Side-chain choices in an antibody Fv against a UPF0033 domain-containing protein

The target is a UPF0033 domain-containing protein from Bacteroidales: MITVDTCGTTAYSPLIPAIKAICEAPFGETLEIIMNHADAFQDLKEYLSEQSIGFREIYDGEQMTLQFTINEKF

The starting antibody Fv is: VH: EVQLVQSGAEVKKPGASVKVSCKASGYTSIKNLMHWVRQAPGQGLEWIGYIIMITKKPTYARKFQGRVTMTADTSTSTVYMELSSLRSEDTAVYYCARTESYDNYALLYWGQGTLVTVSS VL: DVQVTQSPSSLSASVGDRVTITCRSSQSLLYSNGKNMLSWYLHKPGKAPQLLIYEGSNRDSGVPDRFSGSGSGTDFTLTISSLQPEDFATYYCQQRSSLGSTFGQGTKVEIK

The two are predicted to dock like this:
Amino acid sequence: MITVDTCGTTAYSPLIPAIKAICEAPFGETLEIIMNHADAFQDLKEYLSEQSIGFREIYDGEQMTLQFTINEKF
Amino acid sequence: EVQLVQSGAEVKKPGASVKVSCKASGYTSIKNLMHWVRQAPGQGLEWIGYIIMITKKPTYARKFQGRVTMTADTSTSTVYMELSSLRSEDTAVYYCARTESYDNYALLYWGQGTLVTVSS
Amino acid sequence: DVQVTQSPSSLSASVGDRVTITCRSSQSLLYSNGKNMLSWYLHKPGKAPQLLIYEGSNRDSGVPDRFSGSGSGTDFTLTISSLQPEDFATYYCQQRSSLGSTFGQGTKVEIK
């Protein structure tokens, strides 16, 4: 499982490191994306849904986590 | 090498809309975030916003909220910036620009610019 | 919004002069990763802007050594150690924050 903590990102959006991890992960890899920005978290959920990728949501205070597996690559 | 090629100059009346295109060429598979910046005559550079091409989610500068729409066509590596309710002060050269990579913030690659003239 | 203010607005200088331009931010640009989210650009009429300095002090590839950036937090400086004829341009600083980005007002450097 690859863990990506976006909370400290200097990218223009926390979606950037998340999308990078999704694009670079090996087929069959499980990812855990940690965010503290609600709009970016919602946008990531929409992106995964558009790609037909199922995910688990985990909430811990201000941290929001998505866990999912990369089943297909473009 | 990354190249950004923009659509040609436009002349518009106040109250109209303009849509400027920016096509990315070269190898850019993971570098699909595009910024828009403008410069009015005698003025400085002004940041308008960016769009993340894969998610097609834009972020706009507060000044342009409600008047700007950015869209992306990932199949052609082209982004569009539409500015509505044009005023004479929107006369400017509009640039698309992007970073070298997703984890940089500095704008390394710039399009050639598109002059938009708004006159009665 | 984070504001950045450049000084001076314009200056006149001769070839060979040392030129200093400042950029002041309304809040610290030193981020938790230890990097300053500030860059410097050169812009000539009819040309696209050109990146000079990123992260406050790092020169972009191919940028001549006479250009240097310094400072941290809220106060940043672009220095041209020996002005050349091709350095006639307007210079901009740019900040990046979670709210997006803003450019300084620009500094026009006139030769002679």
């Amino acid at each position: 499982m690859i863990t990506v903590d976006t909370c400290g990102t200097t990218a223009y959006s926390p979606l950037i490191p998340a999308i990078k991890a999704i694009c670079e992960a090996p087929f069959g890899e499980t990812l855990e994306i940690i965010m503290n920005h609600a709009d970016a978290f919602q946008d990531l959920k929409e992106y995964l849904s558009e790609q037909s990728i199922g995910f688990r949501e985990i909430y811990d205070g201000e941290q929001m986590t998505l866990q999912f597996t990369i089943n297909e690559k473009f | 090498e990354v190249q950004l090629v923009q659509s040609g100059a436009e002349v518009k009346k106040p109250g109209a809309s303009v849509k400027v295109s920016c096509k990315a060429s070269g190898y850019t598979s993971i570098k699909n975030l595009m910024h828009w910046v403008r410069q009015a005559p005698g003025q400085g550079l002004e940041w308008i916003g960016y769009i993340i091409m894969i998610t097609k989610k834009p972020t706009y500068a507060r000044k342009f909220q409600g008047r700007v729409t950015m869209t992306a066509d990932t199949s052609t590596s082209t982004v569009y910036m539409e500015l509505s309710s044009l005023r004479s002060e929107d006369t400017a050269v509009y640039y698309c620009a992007r970073t070298e990579s997703y984890d940089n913030y500095a704008l390394l690659y710039w399009g050639q610019g598109t002059l938009v003239t708004v006159s009665s | 919004d984070v504001q950045v203010t450049q000084s001076p607005s314009s200056l006149s200088a001769s070839v060979g002069d040392r030129v200093t331009i400042t950029c002041r931010s309304s809040q610290s640009l030193l981020y938790s990763n230890g990097k300053n989210m500030l860059s410097w650009y050169l812009h000539k009429p009819g040309k696209a802007p050109q990146l000079l300095i990123y992260e406050g002090s790092n020169r972009d590839s191919g940028v001549p050594d006479r250009f240097s950036g310094s400072g941290s937090g809220t106060d940043f400086t672009l220095t041209i150690s020996s002005l050349q004829p091709e350095d006639f341009a307007t210079y901009y600083c740019q900040q990046r924050s979670s709210l997006g980005s803003t450019f300084g007002q620009g500094t026009k450097v006139e030769i002679k």

The site spans a target loop from G8 to S13, a helix bearing L15, I16, I19 and K20, and a helical stretch bearing D43, E46, Y47 and E50. All structures and outcomes here come from computation, and none has been measured. Numbering runs sequentially along each chain. Antibody residues are labelled heavy-chain or light-chain, and unlabelled residues belong to the target. Each round alters the baseline, the best design so far, and is compared with it.

1. Light-chain Q94R and S101I alter two CDR-L3 residues that have no steady contact with the target. The modelled interface deteriorates, and the starting design remains the baseline. The variant cannot be placed on the target with confidence, so contacts offer no explanation.

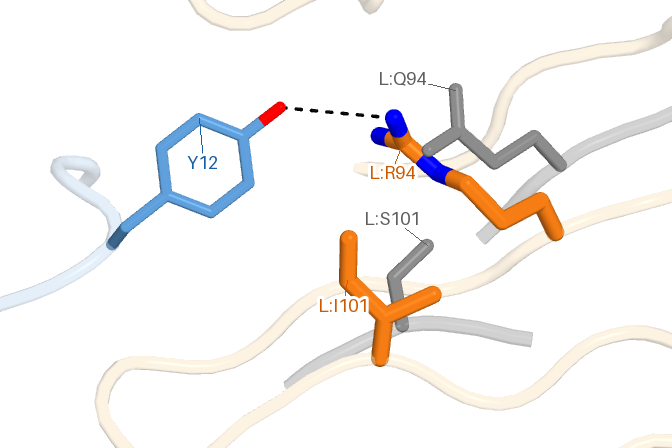
Light-chain Q94R and S101I near Y12, with old side chains in gray, new ones in orange and target residues in blue. Dashes in these pictures mark polar contacts in a single prediction; the description keeps to bonds found in a majority of the models.

2. Heavy-chain L33Y replaces a CDR-H1 leucine resting against I16, while light-chain M37Y replaces a CDR-L1 methionine with no consistent partner. The pair is predicted to be damaging and is dropped. No reliable pose emerges. Either ring may crowd the interface, but their effects cannot be separated.

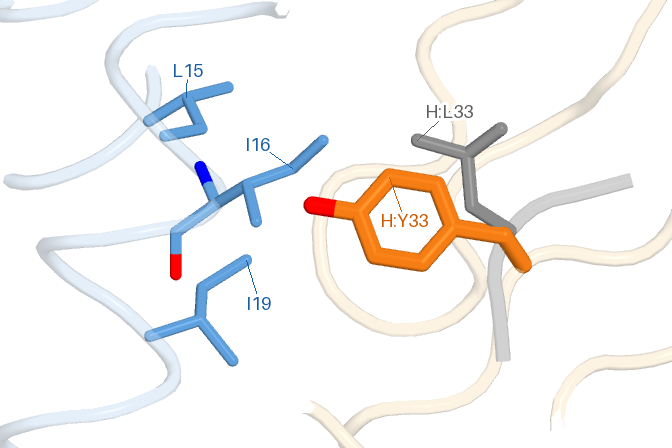
Heavy-chain L33Y beside L15, I16 and I19.

3. Heavy-chain Y102R changes a CDR-H3 tyrosine lying against I16 and K20, and light-chain G100W changes a CDR-L3 glycine with no steady contact. Predicted affinity falls, so the baseline stands. The new geometry is uncertain, though a positive charge near K20 or a bulky ring in place of glycine could each be costly.

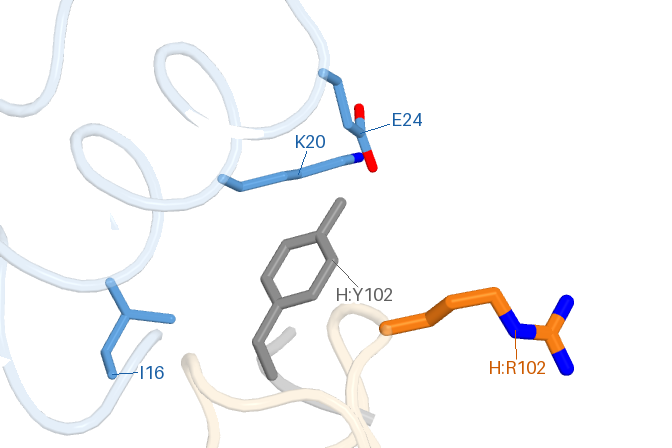
Heavy-chain Y102R laid onto the earlier design's pose, with I16, K20 and E24.

4. Heavy-chain K56R changes a CDR-H2 lysine without a regular partner, and heavy-chain Y102M replaces the tyrosine against I16 and K20. The modelled interface improves, and both changes enter the baseline. The arginine forms a salt bridge with E50, the methionine touches I19 as well as I16 and K20, and heavy-chain T55 gains contact with L15. The charge pair, the flexible nonpolar side chain or both may be responsible.

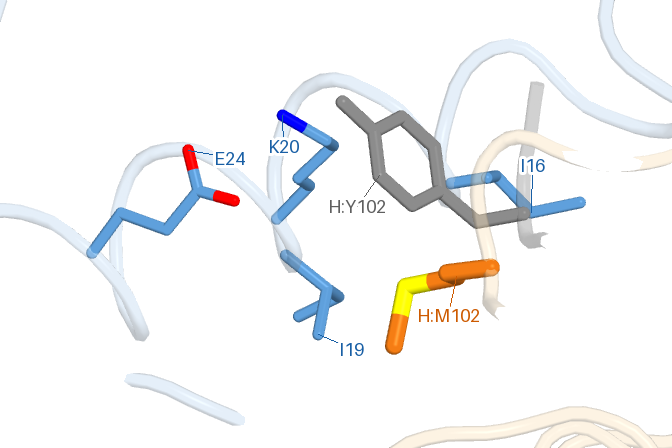
Heavy-chain Y102M with I16, I19, K20 and E24.

5. Heavy-chain R56I replaces the arginine paired with E50, and light-chain S32T alters a CDR-L1 serine that grazes G8 and T10. Together they are expected to hurt badly, and neither is kept. The model finds no dependable arrangement. Isoleucine cannot form a salt bridge, which is a plausible cause, although the threonine may contribute.

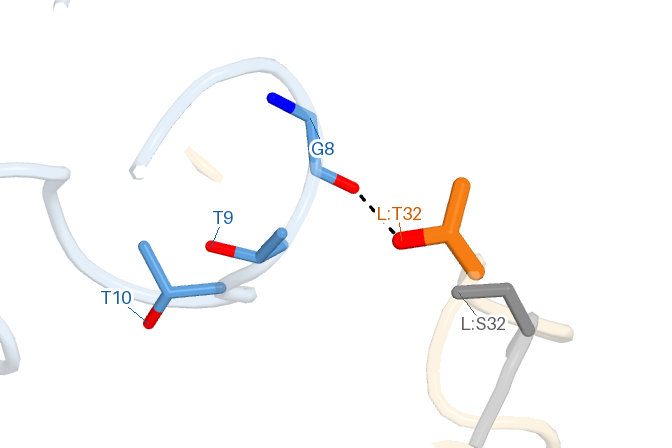
Light-chain S32T beside G8, T9 and T10.

6. Heavy-chain Y105L replaces a CDR-H3 tyrosine that meets Y12 through packing and a backbone hydrogen bond. Light-chain N33Q lengthens a CDR-L1 residue touching T10. Predicted affinity rises, and this variant becomes the baseline. The leucine still lies against Y12, the glutamine has no steady contact, and heavy-chain I54 gains I19. Hydrogen bonds from heavy-chain Y50 to the Y12 backbone and from light-chain R96 to the T10 backbone disappear. A better nonpolar fit may outweigh these losses, but neither change is tested alone.

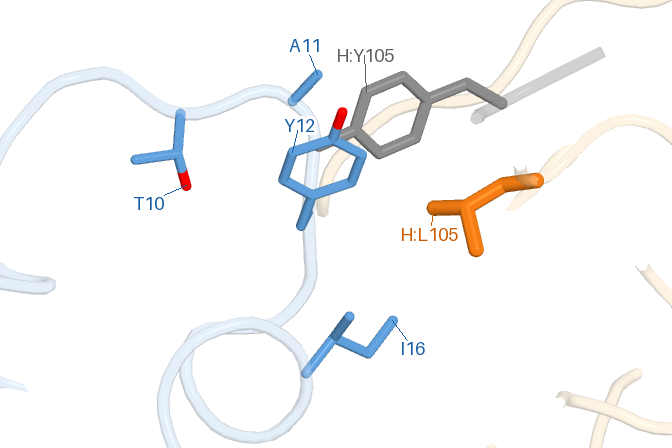
Heavy-chain Y105L with T10, A11, Y12 and I16.

7. Heavy-chain K31W changes a CDR-H1 lysine touching C23, and heavy-chain R56N changes the partner of E50. The modelled interface deteriorates sharply, leaving the baseline as it is. Tryptophan keeps the C23 contact, but asparagine engages nothing consistently. Heavy-chain I52 also loses I16, and heavy-chain K57 loses L15. As in round 5, the missing salt bridge is a likely cause, though again a second change is present.

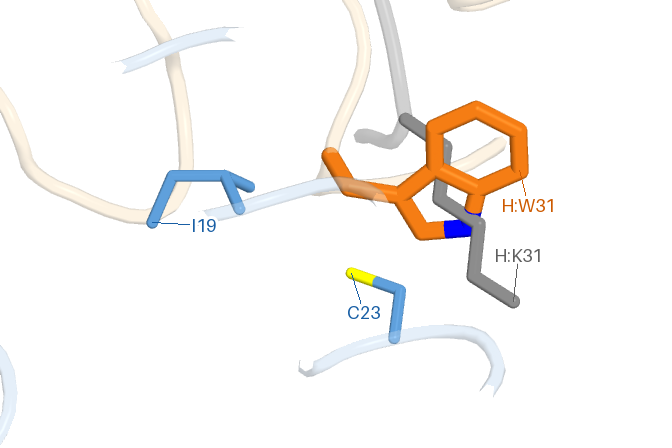
Heavy-chain K31W near I19 and C23.

8. Heavy-chain Y50W enlarges a CDR-H2 residue that only brushes S13 and I16. This single change is predicted to be severely damaging and is discarded. No trustworthy pose results. Light contact need not mean spare room, and the larger ring probably does not fit here.

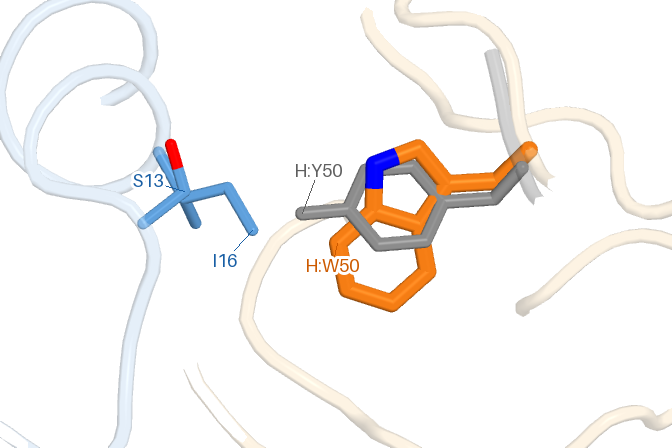
Heavy-chain Y50W beside S13 and I16.

9. Light-chain M37W replaces a methionine that, in the current baseline, rests against A11. Predicted affinity falls, and methionine stays. Tryptophan also touches A11, and light-chain S98 gains contact with T10, so the contacts do not explain the result. Together with round 2, it suggests that aromatic bulk may suit this position poorly.

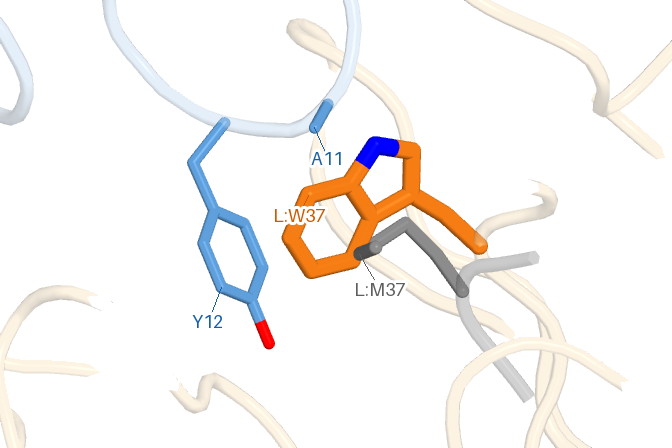
Light-chain M37W with A11 and Y12.

10. Heavy-chain L33N replaces the leucine against I16. Heavy-chain K57T replaces a CDR-H2 lysine that lies along L15 and D43 and forms salt bridges with D43 and E46. The combination is expected to hurt greatly and is set aside. Its placement on the target is unresolved. Asparagine is a polar neighbour for I16, and threonine lacks lysine's reach and charge, so either could account for the loss.

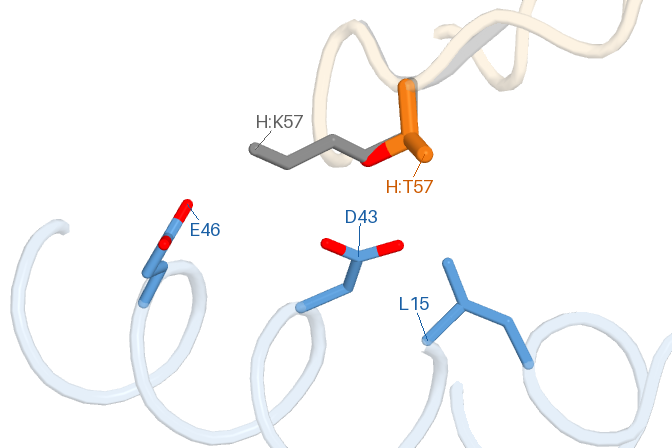
Heavy-chain K57T laid onto the earlier design's pose, with L15, D43 and E46.

11. Heavy-chain M102L exchanges the methionine touching I16, I19 and K20 for leucine. The change is predicted to be advantageous and joins the baseline. Leucine contacts I19 and K20 but not I16, so broader contact is not the explanation. Its branched, less flexible side chain may fit the helix surface at a smaller cost in freedom of motion.

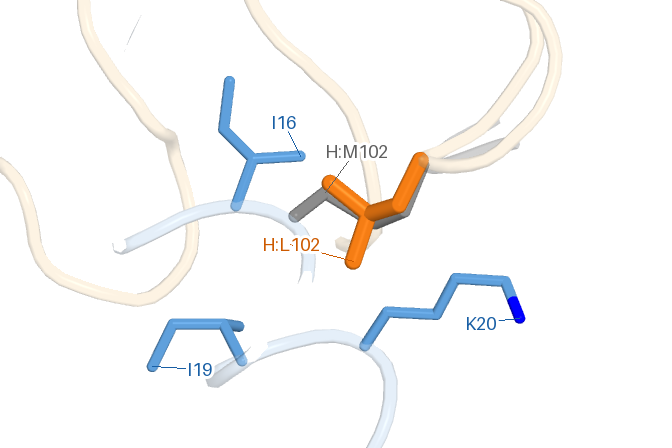
Heavy-chain M102L with I16, I19 and K20.

12. Light-chain R96P changes a CDR-L3 arginine that leans on Y12. The modelled interface improves, and proline is carried forward. It sits against A11 and Y12, and its backbone forms a hydrogen bond with the backbone of Y12. Light-chain Q94 gains a hydrogen bond to Y12, and heavy-chain L102 now reaches I16. Proline restricts backbone rotation and may hold CDR-L3 in a shape that matches the target loop.

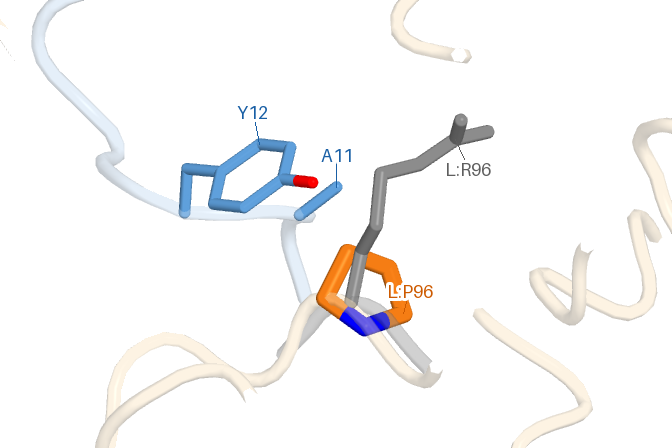
Light-chain R96P beside A11 and Y12.

13. Heavy-chain K57R replaces the lysine that now contacts L15, D43 and E46, with a salt bridge to E46. Predicted affinity falls steeply, so lysine is retained. Arginine keeps those contacts and adds a salt bridge to E50, but heavy-chain L33, H35 and Y50 all lose their packing against Y12. The larger charged group may shift the antibody, sacrificing more around Y12 than the extra bridge returns.

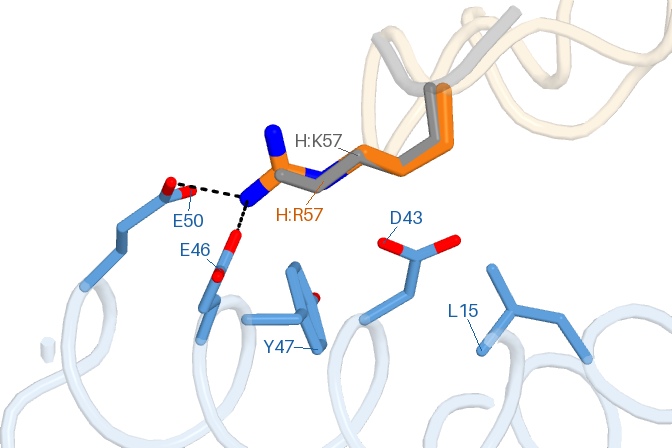
Heavy-chain K57R with L15, D43, E46, Y47 and E50.

14. Heavy-chain L105W replaces the leucine against Y12. The modelled interface deteriorates markedly, and the baseline is unchanged. Tryptophan touches A11, Y12 and I16, while heavy-chain L102 loses I16 and heavy-chain D103 no longer sits near the like-charged E24. The big ring may displace the rest of CDR-H3, which would agree with leucine replacing tyrosine favorably in round 6.

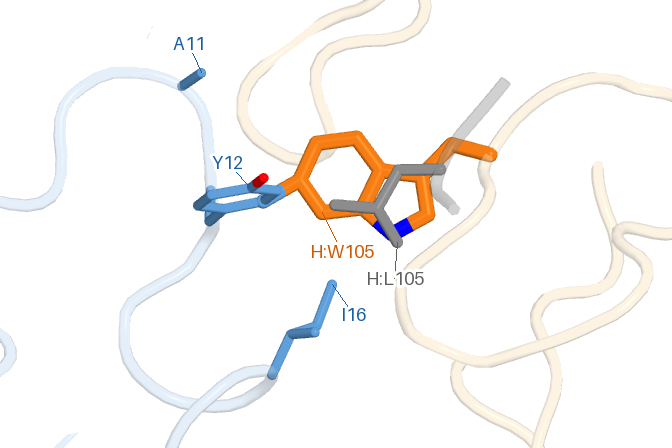
Heavy-chain L105W with A11, Y12 and I16.

15. Heavy-chain L102V shortens the leucine against I16 and K20. Light-chain P96I replaces the proline that contacts A11 and Y12 and hydrogen-bonds to the Y12 backbone. The pair is predicted to be highly damaging and is not adopted. With no convincing pose, the cause stays open: valine may fall short of the helix, or CDR-L3 may lose its shape without proline.

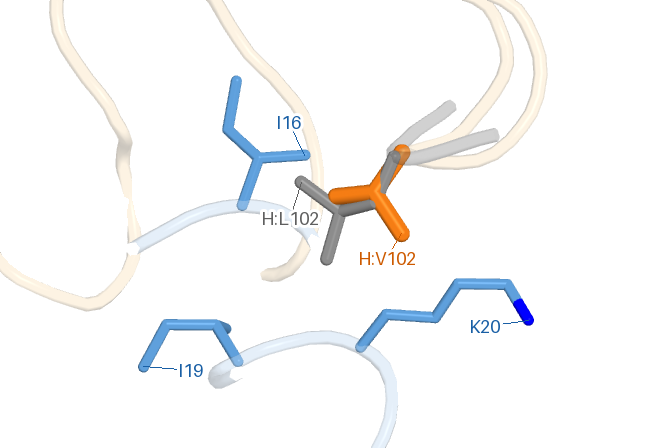
Heavy-chain L102V beside I16, I19 and K20.

16. Light-chain P96T changes the same proline at A11 and Y12, and light-chain S101G removes a side chain that skims Y12. These changes are expected to hurt severely, and the baseline holds. Threonine only grazes A11, and glycine has no steady contact. Light-chain S32 and Q94 lose their hydrogen bonds to the T9 backbone and to Y12, respectively, and heavy-chain L102 loses I16. Both changes allow more backbone motion, so a looser CDR-L3 is a plausible cause.

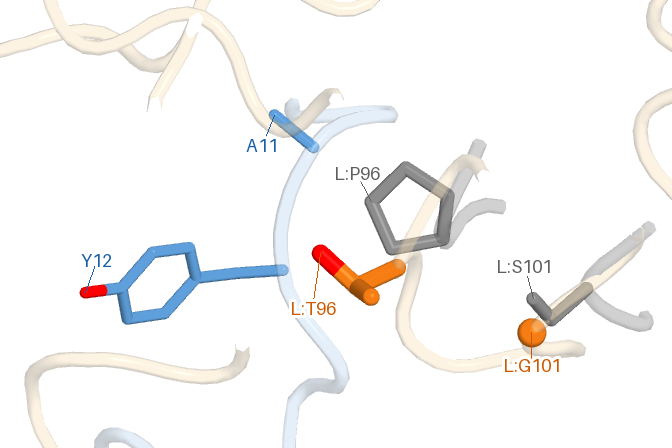
Light-chain P96T and S101G with A11 and Y12.

17. Heavy-chain H35F replaces a CDR-H1 histidine against Y12. Heavy-chain D103E lengthens a CDR-H3 aspartate that forms a salt bridge with K20 while lying close to E24. Predicted affinity falls a long way, and neither change is kept. Glutamate reproduces the aspartate's contacts, but phenylalanine has no steady hold on the target. Heavy-chain L33 loses Y12, heavy-chain L102 loses I16, and light-chain Y31 loses T9. This pattern points toward disturbed packing around Y12, without excluding a role for the glutamate.

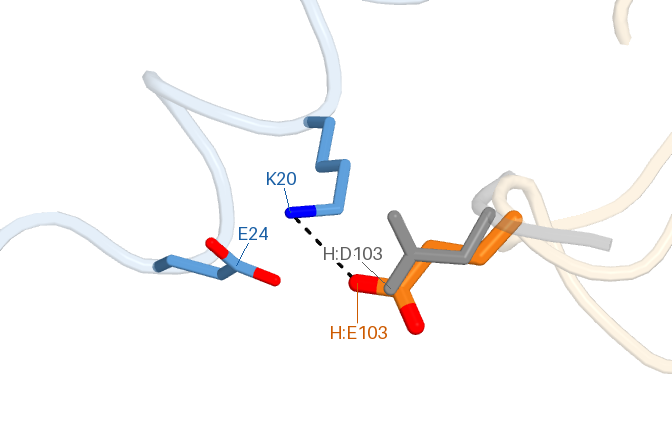
Heavy-chain D103E with K20 and E24.

The best design overall carries heavy-chain K56R, Y102L and Y105L with light-chain N33Q and R96P. Its interface is modelled with confidence and is predicted to be far better than that of the start. Its sequence is: VH: EVQLVQSGAEVKKPGASVKVSCKASGYTSIKNLMHWVRQAPGQGLEWIGYIIMITRKPTYARKFQGRVTMTADTSTSTVYMELSSLRSEDTAVYYCARTESLDNLALLYWGQGTLVTVSS VL: DVQVTQSPSSLSASVGDRVTITCRSSQSLLYSQGKNMLSWYLHKPGKAPQLLIYEGSNRDSGVPDRFSGSGSGTDFTLTISSLQPEDFATYYCQQPSSLGSTFGQGTKVEIK

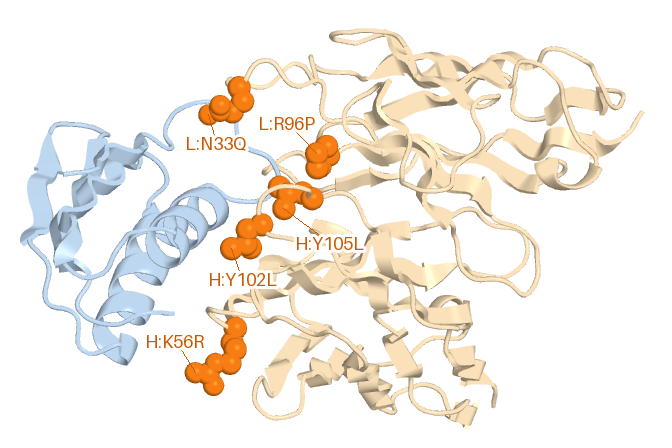
The whole final complex, with the target in pale blue, the antibody in pale orange and side chains that differ from the start as orange spheres.

At the target loop, the predictions favor a close fit around Y12. Heavy-chain L33, H35, Y50 and L105 pack around it, with heavy-chain Y50 again hydrogen-bonded to its backbone in the final model. Light-chain Q94 supplies a polar partner, and the rigid light-chain P96 adds packing and a backbone hydrogen bond. Light-chain Y31 and S32 hold the neighbouring stretch from T9 to A11.

Along the helices, they favor medium-sized, mostly nonpolar side chains: heavy-chain I52, I54 and T55 across L15, I16, I19 and Y47, and heavy-chain L102 against I16 and K20. Complementary charges border this patch, with heavy-chain R56 facing E50, heavy-chain K57 facing E46 and heavy-chain D103 facing K20.

The clearest things to avoid, from single changes, are tryptophan at heavy-chain 50 or 105 or light-chain 37, and arginine at heavy-chain 57. Paired changes also argue against giving up heavy-chain L33, heavy-chain R56 or light-chain P96. The predictions favor preserving the packing around Y12 and I16 over adding contacts that disturb it.